The target is an SRPBCC family protein from Pseudoclavibacter, possibly a single domain of it. Its binding site spans several strands and a loop, with hydrophobic side chains lying among charged ones.

Target sequence: MRFGAAAAASSHNAVAGGRDVQVPRGDTGEDAHVRILLKLELDCPTELLADALQRPEAFRAVAGPLAEVRSLEPGGFPERWSPERPHRVEIRLLGMVPLGTQVIDGQYRDLGNGMHELRDRGYPESGLMAVMTTFEHTMVVSPLPGGRTLYRDQLELGAGLLTPFVWFGMWMFWQKRAFSMRQLADRLRNGQ

The binder is a nanobody (VHH) that starts as: EVQLQASGGGLVQPGGSLRLSCAASGIISGIILTSWYRQAPGKQREVVATILRGGGTRYQDSVEGRFTISRDMAKNTVYLQMNSLKPEDTAVYFCNALDLGSGINDYWGQGTQVTVSS

Every structure and outcome here is computed, and nothing has been measured. Numbering runs sequentially along each chain, without an antibody scheme.

At the start, the binder's CDR1 residues Ile32 and Leu33 rest on target Leu111, while CDR2 meets target Asp110 and Gly112. CDR3 reaches across the strands, touching target Arg35, Val140, Arg152 and their neighbours. Each variant is made from the baseline, the best design so far, and compared with it.

## Position 104

What happens with leucine in place of the binder's Ile104?

The variant ranks far worse. In CDR3, Ile104 nestles against target Thr138, Met139, Val140, Arg152 and Gln154, and makes a backbone hydrogen bond to Gln154. With leucine, no reliable pose emerges. Since the two are equal in size and similarly hydrophobic, the position of the branch probably matters.

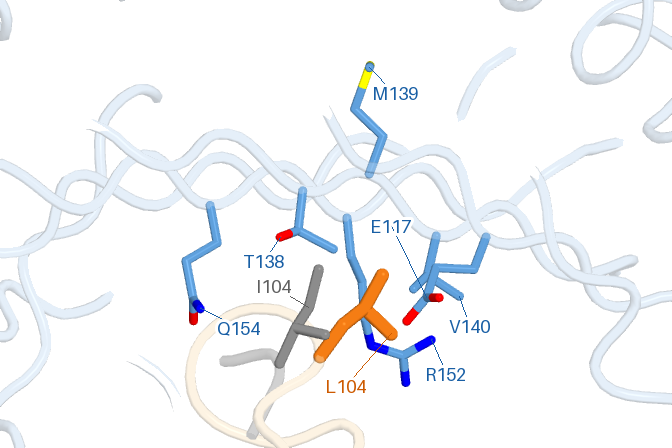
Leucine (orange) in place of Ile104 (gray), overlaid on the baseline pose, with target residues in blue, including Thr138, Val140 and Gln154. Here and below, any dashes link polar atoms that lie close in one sampled model; the text follows the consensus of the predictions, so the two can differ.

## Positions 58, 103 and 104

How does the binder fare with tyrosine in place of Arg58, alanine in place of Gly103 and valine in place of Ile104?

The modelled interaction gets much weaker, and the binder's placement becomes uncertain. Arg58 in CDR2 holds target Asp110 through a salt bridge and a hydrogen bond to its backbone. Tyrosine lacks that charge, valine offers less packing surface, and alanine adds bulk where Gly103 skims target Arg35, Leu37 and Gln154. Any of these could contribute.

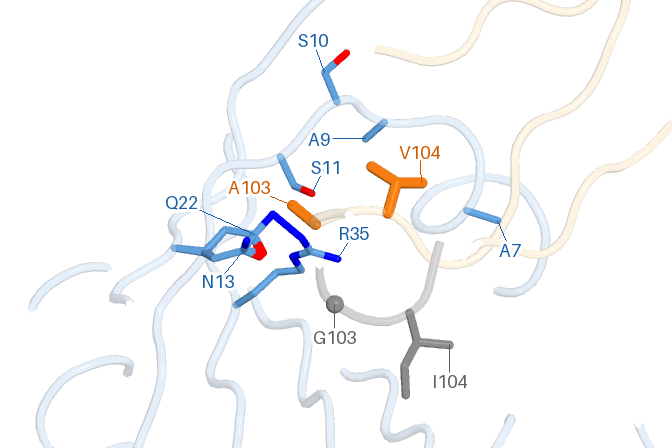
Valine in place of Ile104 and alanine in place of Gly103, overlaid on the baseline pose, with target Asn13, Gln22 and Arg35.

## Positions 52, 102 and 103

What follows from arginine in place of Leu52, glycine in place of Ser102 and arginine in place of Gly103?

This binder ranks far worse and has no dependable pose. In the baseline, Leu52 of CDR2 rests on target Gly112, and Ser102 of CDR3 makes a backbone hydrogen bond to target Arg35. An arginine at 103 might crowd or repel Arg35, though its effect is not isolated.

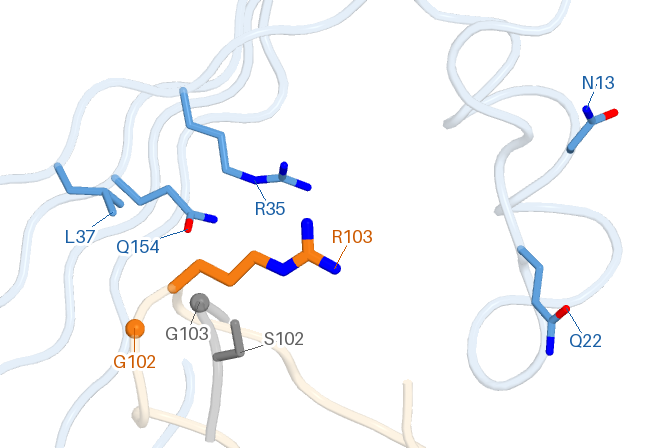
Arginine in place of Gly103 and glycine in place of Ser102, with target Arg35, Leu37 and Gln154.

## Position 106

What does glutamate in place of Asp106 do in CDR3?

The variant ranks better and becomes the baseline. Asp106 forms a salt bridge with target Arg119 but sits near the negative target Glu117. Glu106 pairs with target Arg109 instead, and the pose shifts. The longer side chain plausibly helps by carrying its charge away from Glu117.

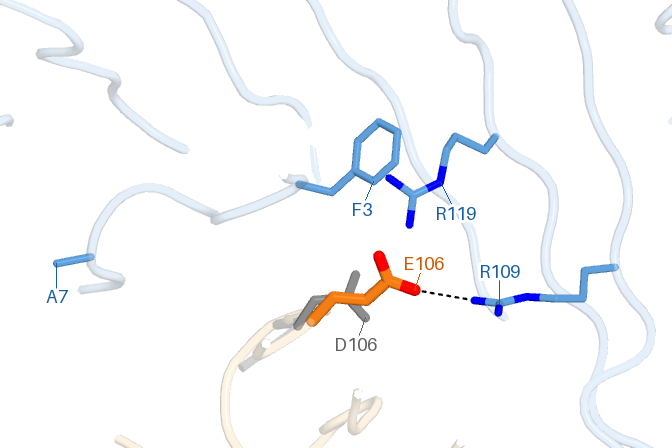
Glutamate in place of Asp106, with target Arg109 and Arg119.

## Positions 56, 58 and 106

Where does the binder rank with isoleucine in place of Gly56, asparagine in place of Arg58 and aspartate in place of Glu106?

It ranks far worse. Asn58 gives up arginine's hold on target Asp110 and only brushes Gly112 and Asn113. Ile56 grazes target Asn113, where glycine has no steady contact. Asp106 pairs with target Arg109 and Arg119 but again lies near Glu117.

As the pose shifts, binder Leu52 and Ile104 gain packing on target Asn113 and Asp153 respectively, while binder Ile32 leaves target Leu111. The lost Asp110 bonds and renewed repulsion may outweigh the gains.

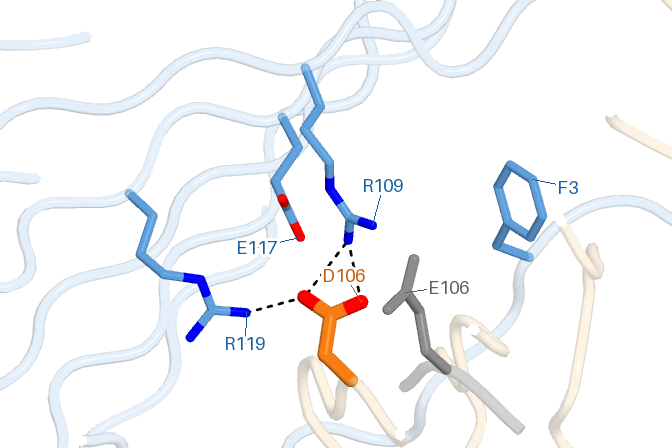
Aspartate in place of Glu106, with target Arg109, Glu117 and Arg119.

## Positions 52, 103 and 104

What if the binder has valine in place of Leu52, glutamate in place of Gly103 and leucine in place of Ile104?

The modelled interaction becomes much weaker, with no trustworthy pose. Leu52 and Gly103 touch the target only lightly in this baseline, whereas Ile104 is closely packed. Leucine at 104 is costly alone in the starting design, so it may suffice to explain this result.

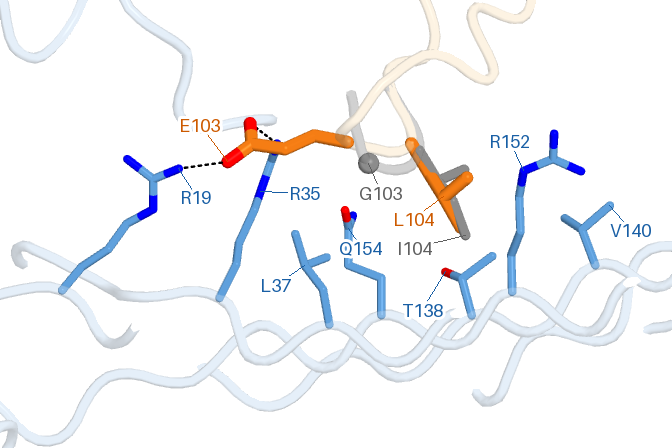
Leucine in place of Ile104 and glutamate in place of Gly103, with target Arg35, Val140 and Gln154.

## Position 100

How does lysine in place of the binder's Leu100 compare?

It ranks far worse, and the complex cannot be modelled with confidence. Leu100 in CDR3 lies against target Val140 and Arg152. Lysine would bring a positive charge beside a hydrophobic residue and another positive charge, probably a poor match for both.

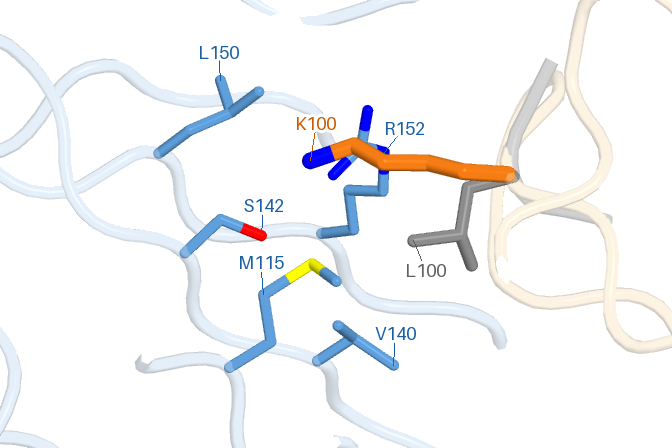
Lysine in place of Leu100, overlaid on the baseline pose, with target Val140 and Arg152.

## Position 100 again

And what of tyrosine in place of Leu100?

The modelled interaction gets much weaker. Tyrosine still meets target Val140 and Arg152, but the pose moves: binder Ile32 loses its packing on target Leu111, and binder Ile104 on target Met139. The larger ring seems to fit only at the expense of contacts elsewhere.

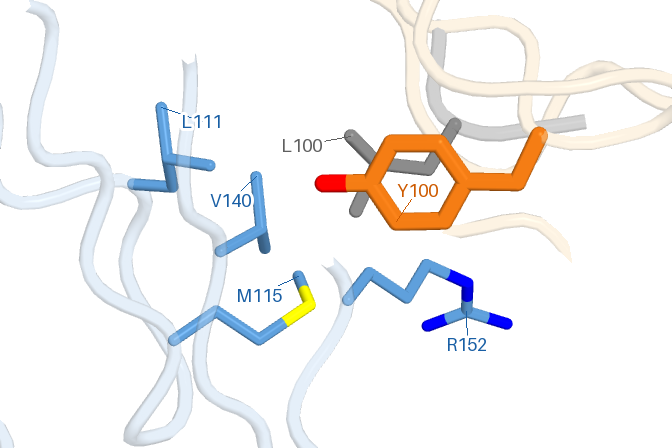
Tyrosine in place of Leu100, with target Leu111, Val140 and Arg152.

## Position 54

What is the effect of tyrosine in place of Gly54 in CDR2?

The ranking is about the same, so the baseline stays. Although the pose shifts, tyrosine, like glycine, merely grazes target Asn113. The ring apparently finds little to hold.

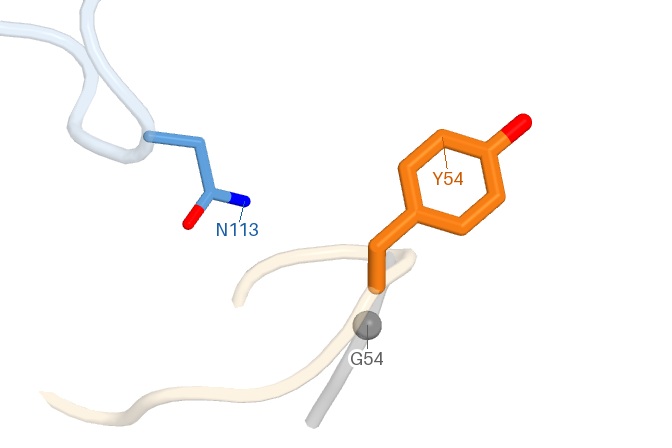
Tyrosine in place of Gly54, with target Asn113 and the baseline binder overlaid on the new pose.

## Positions 98, 103 and 104

How does CDR3 respond to isoleucine in place of Leu98, alanine in place of Gly103 and threonine in place of Ile104?

The variant ranks far worse and lacks a reliable pose. Isoleucine could disturb the fit of position 98 against target Leu111, while threonine puts a smaller, polar group in the well-packed position 104. Their effects cannot be separated from that of the alanine.

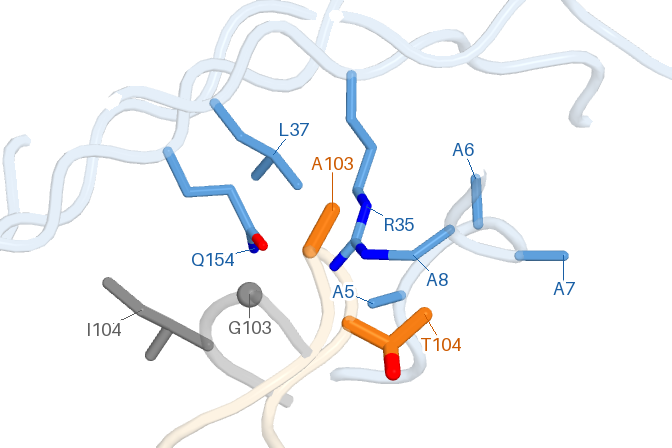
Threonine in place of Ile104 and alanine in place of Gly103, overlaid on the baseline pose, with target Arg35, Leu37 and Gln154.

## Position 104 again

What comes of aspartate in place of the binder's Ile104?

A much weaker modelled interaction results, with no convincing placement. Aspartate is short and costly to bury, so it probably cannot reproduce isoleucine's packing along target Thr138, Met139 and Val140, even with the positive Arg152 nearby.

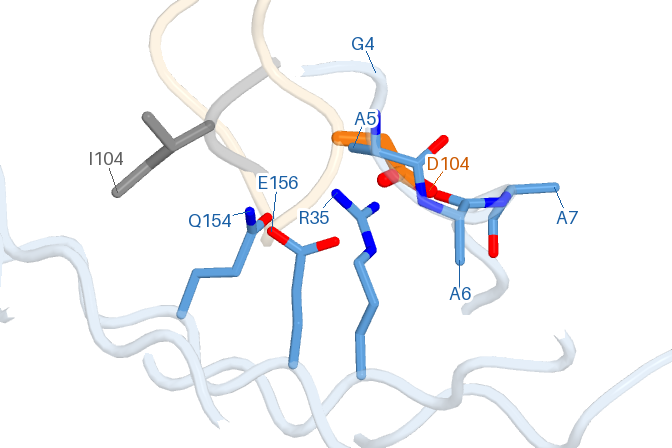
Aspartate in place of Ile104, overlaid on the baseline pose, with target Arg35, Gln154 and Glu156.

## Positions 98, 102 and 106

What happens with lysine in place of Leu98, glutamate in place of Ser102 and asparagine in place of Glu106?

The modelled interaction gets stronger, and all three CDR3 replacements enter the baseline. Lys98 keeps leucine's packing on target Leu111 and adds a salt bridge to target Glu117, despite the like charge of target Arg109 nearby. Glu102 loses serine's backbone hydrogen bond to target Arg35, only brushing Arg35 and Leu37. Asn106 drops the salt bridge to Arg109 and makes no lasting contact.

Lysine's hydrocarbon stem and charged tip suit this mixed patch and may explain the gain, but no variant isolates that replacement.

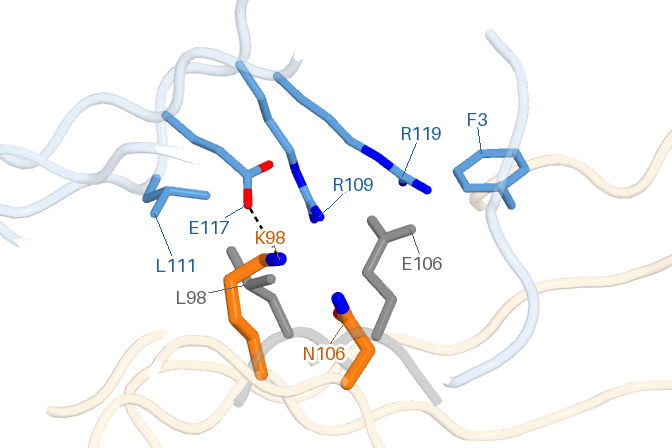
Lysine in place of Leu98 and asparagine in place of Glu106, with target Arg109, Leu111 and Glu117.

## Position 52

How does the binder fare with valine in place of Leu52?

Its rank is essentially unchanged, and the baseline keeps leucine. Leu52 rests on target Gly112, while the shorter valine just skims Leu111, Gly112 and Asn113. That packing appears to contribute little.

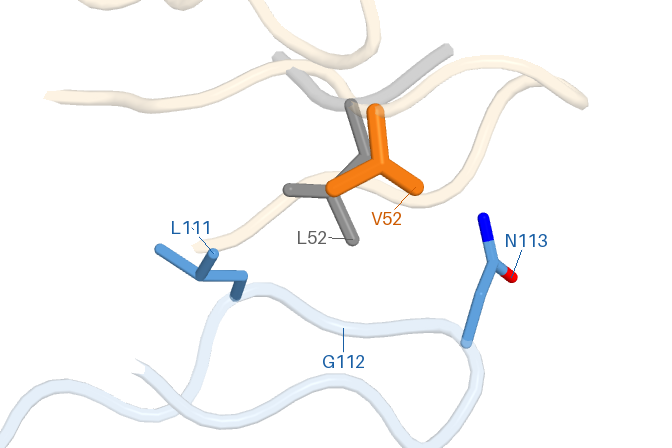
Valine in place of Leu52, with target Leu111, Gly112 and Asn113.

## Back to position 100

What does glycine in place of the binder's Leu100 do?

The variant ranks far worse, leaving the pose uncertain. Glycine has no side chain to lay against target Val140 and Arg152, and it may also loosen CDR3.

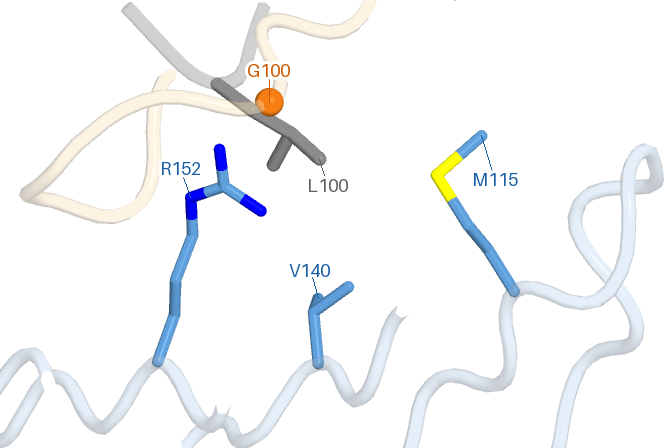
Glycine in place of Leu100, overlaid on the baseline pose, with target Met115, Val140 and Arg152.

## Positions 53, 102 and 106

What if the binder carries glutamine in place of Arg53, lysine in place of Glu102 and serine in place of Asn106?

The modelled interaction weakens sharply, and no dependable pose remains. Arg53 in CDR2 makes a backbone hydrogen bond to target Asn113, Glu102 grazes target Arg35 and Leu37, and Asn106 has no steady partner. Lys102 might repel Arg35, but these contacts do not clearly explain so large a loss.

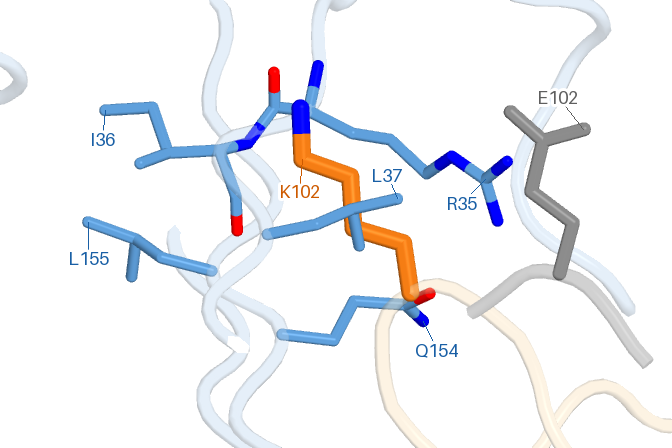
Lysine in place of Glu102, overlaid on the baseline pose, with target Arg35 and Leu37.

## Positions 58, 98 and 100

Where does the binder rank with glutamine in place of Arg58, arginine in place of Lys98 and valine in place of Leu100?

It ranks far worse and cannot be placed reliably. Glutamine cannot form the salt bridge to target Asp110, arginine puts a bulkier tip near target Glu117 and Arg109, and valine has less reach toward target Val140. Each may share in the loss.

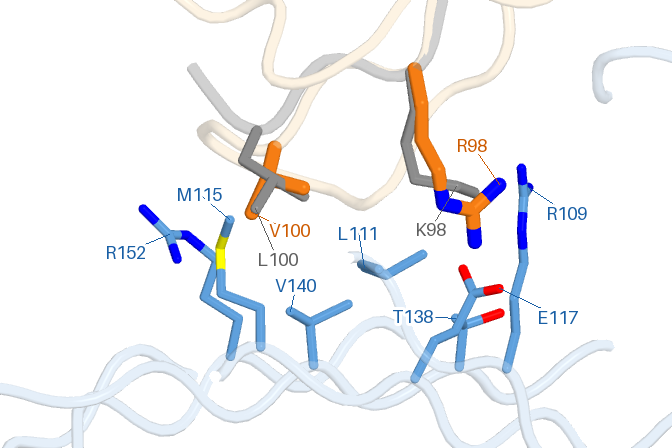
Arginine in place of Lys98 and valine in place of Leu100, overlaid on the baseline pose, with target Arg109, Glu117 and Val140.

## What the predictions favor

The best design ranks better than the start, with lysine in place of Leu98, glutamate in place of Ser102 and asparagine in place of Asp106.

Its sequence is: EVQLQASGGGLVQPGGSLRLSCAASGIISGIILTSWYRQAPGKQREVVATILRGGGTRYQDSVEGRFTISRDMAKNTVYLQMNSLKPEDTAVYFCNAKDLGEGINNYWGQGTQVTVSS

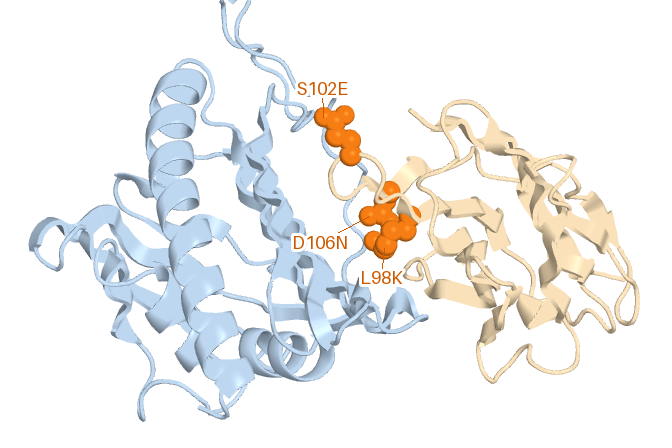
The whole final complex, with the target pale blue, the binder pale orange and side chains that differ from the start as orange spheres.

The predictions favor precisely shaped aliphatic side chains around target Val140 and Arg152: isoleucine at binder position 104 and leucine at 100. Binder Ile32 and Leu33 cover target Leu111, and binder Asn105 hydrogen-bonds to target Arg35, though none of these three is varied.

Around this packing, the predictions favor complementary charges, with binder Arg58 facing target Asp110 and binder Lys98 facing target Glu117. Both preferences are inferred from combined replacements. The binder also tolerates valine at 52 or tyrosine at 54, without gain.

They argue against leucine or aspartate at binder position 104, against lysine, tyrosine or glycine at 100, and probably against an acidic group close to target Glu117. Keeping binder Gly103 is prudent, although it is only ever replaced alongside other residues.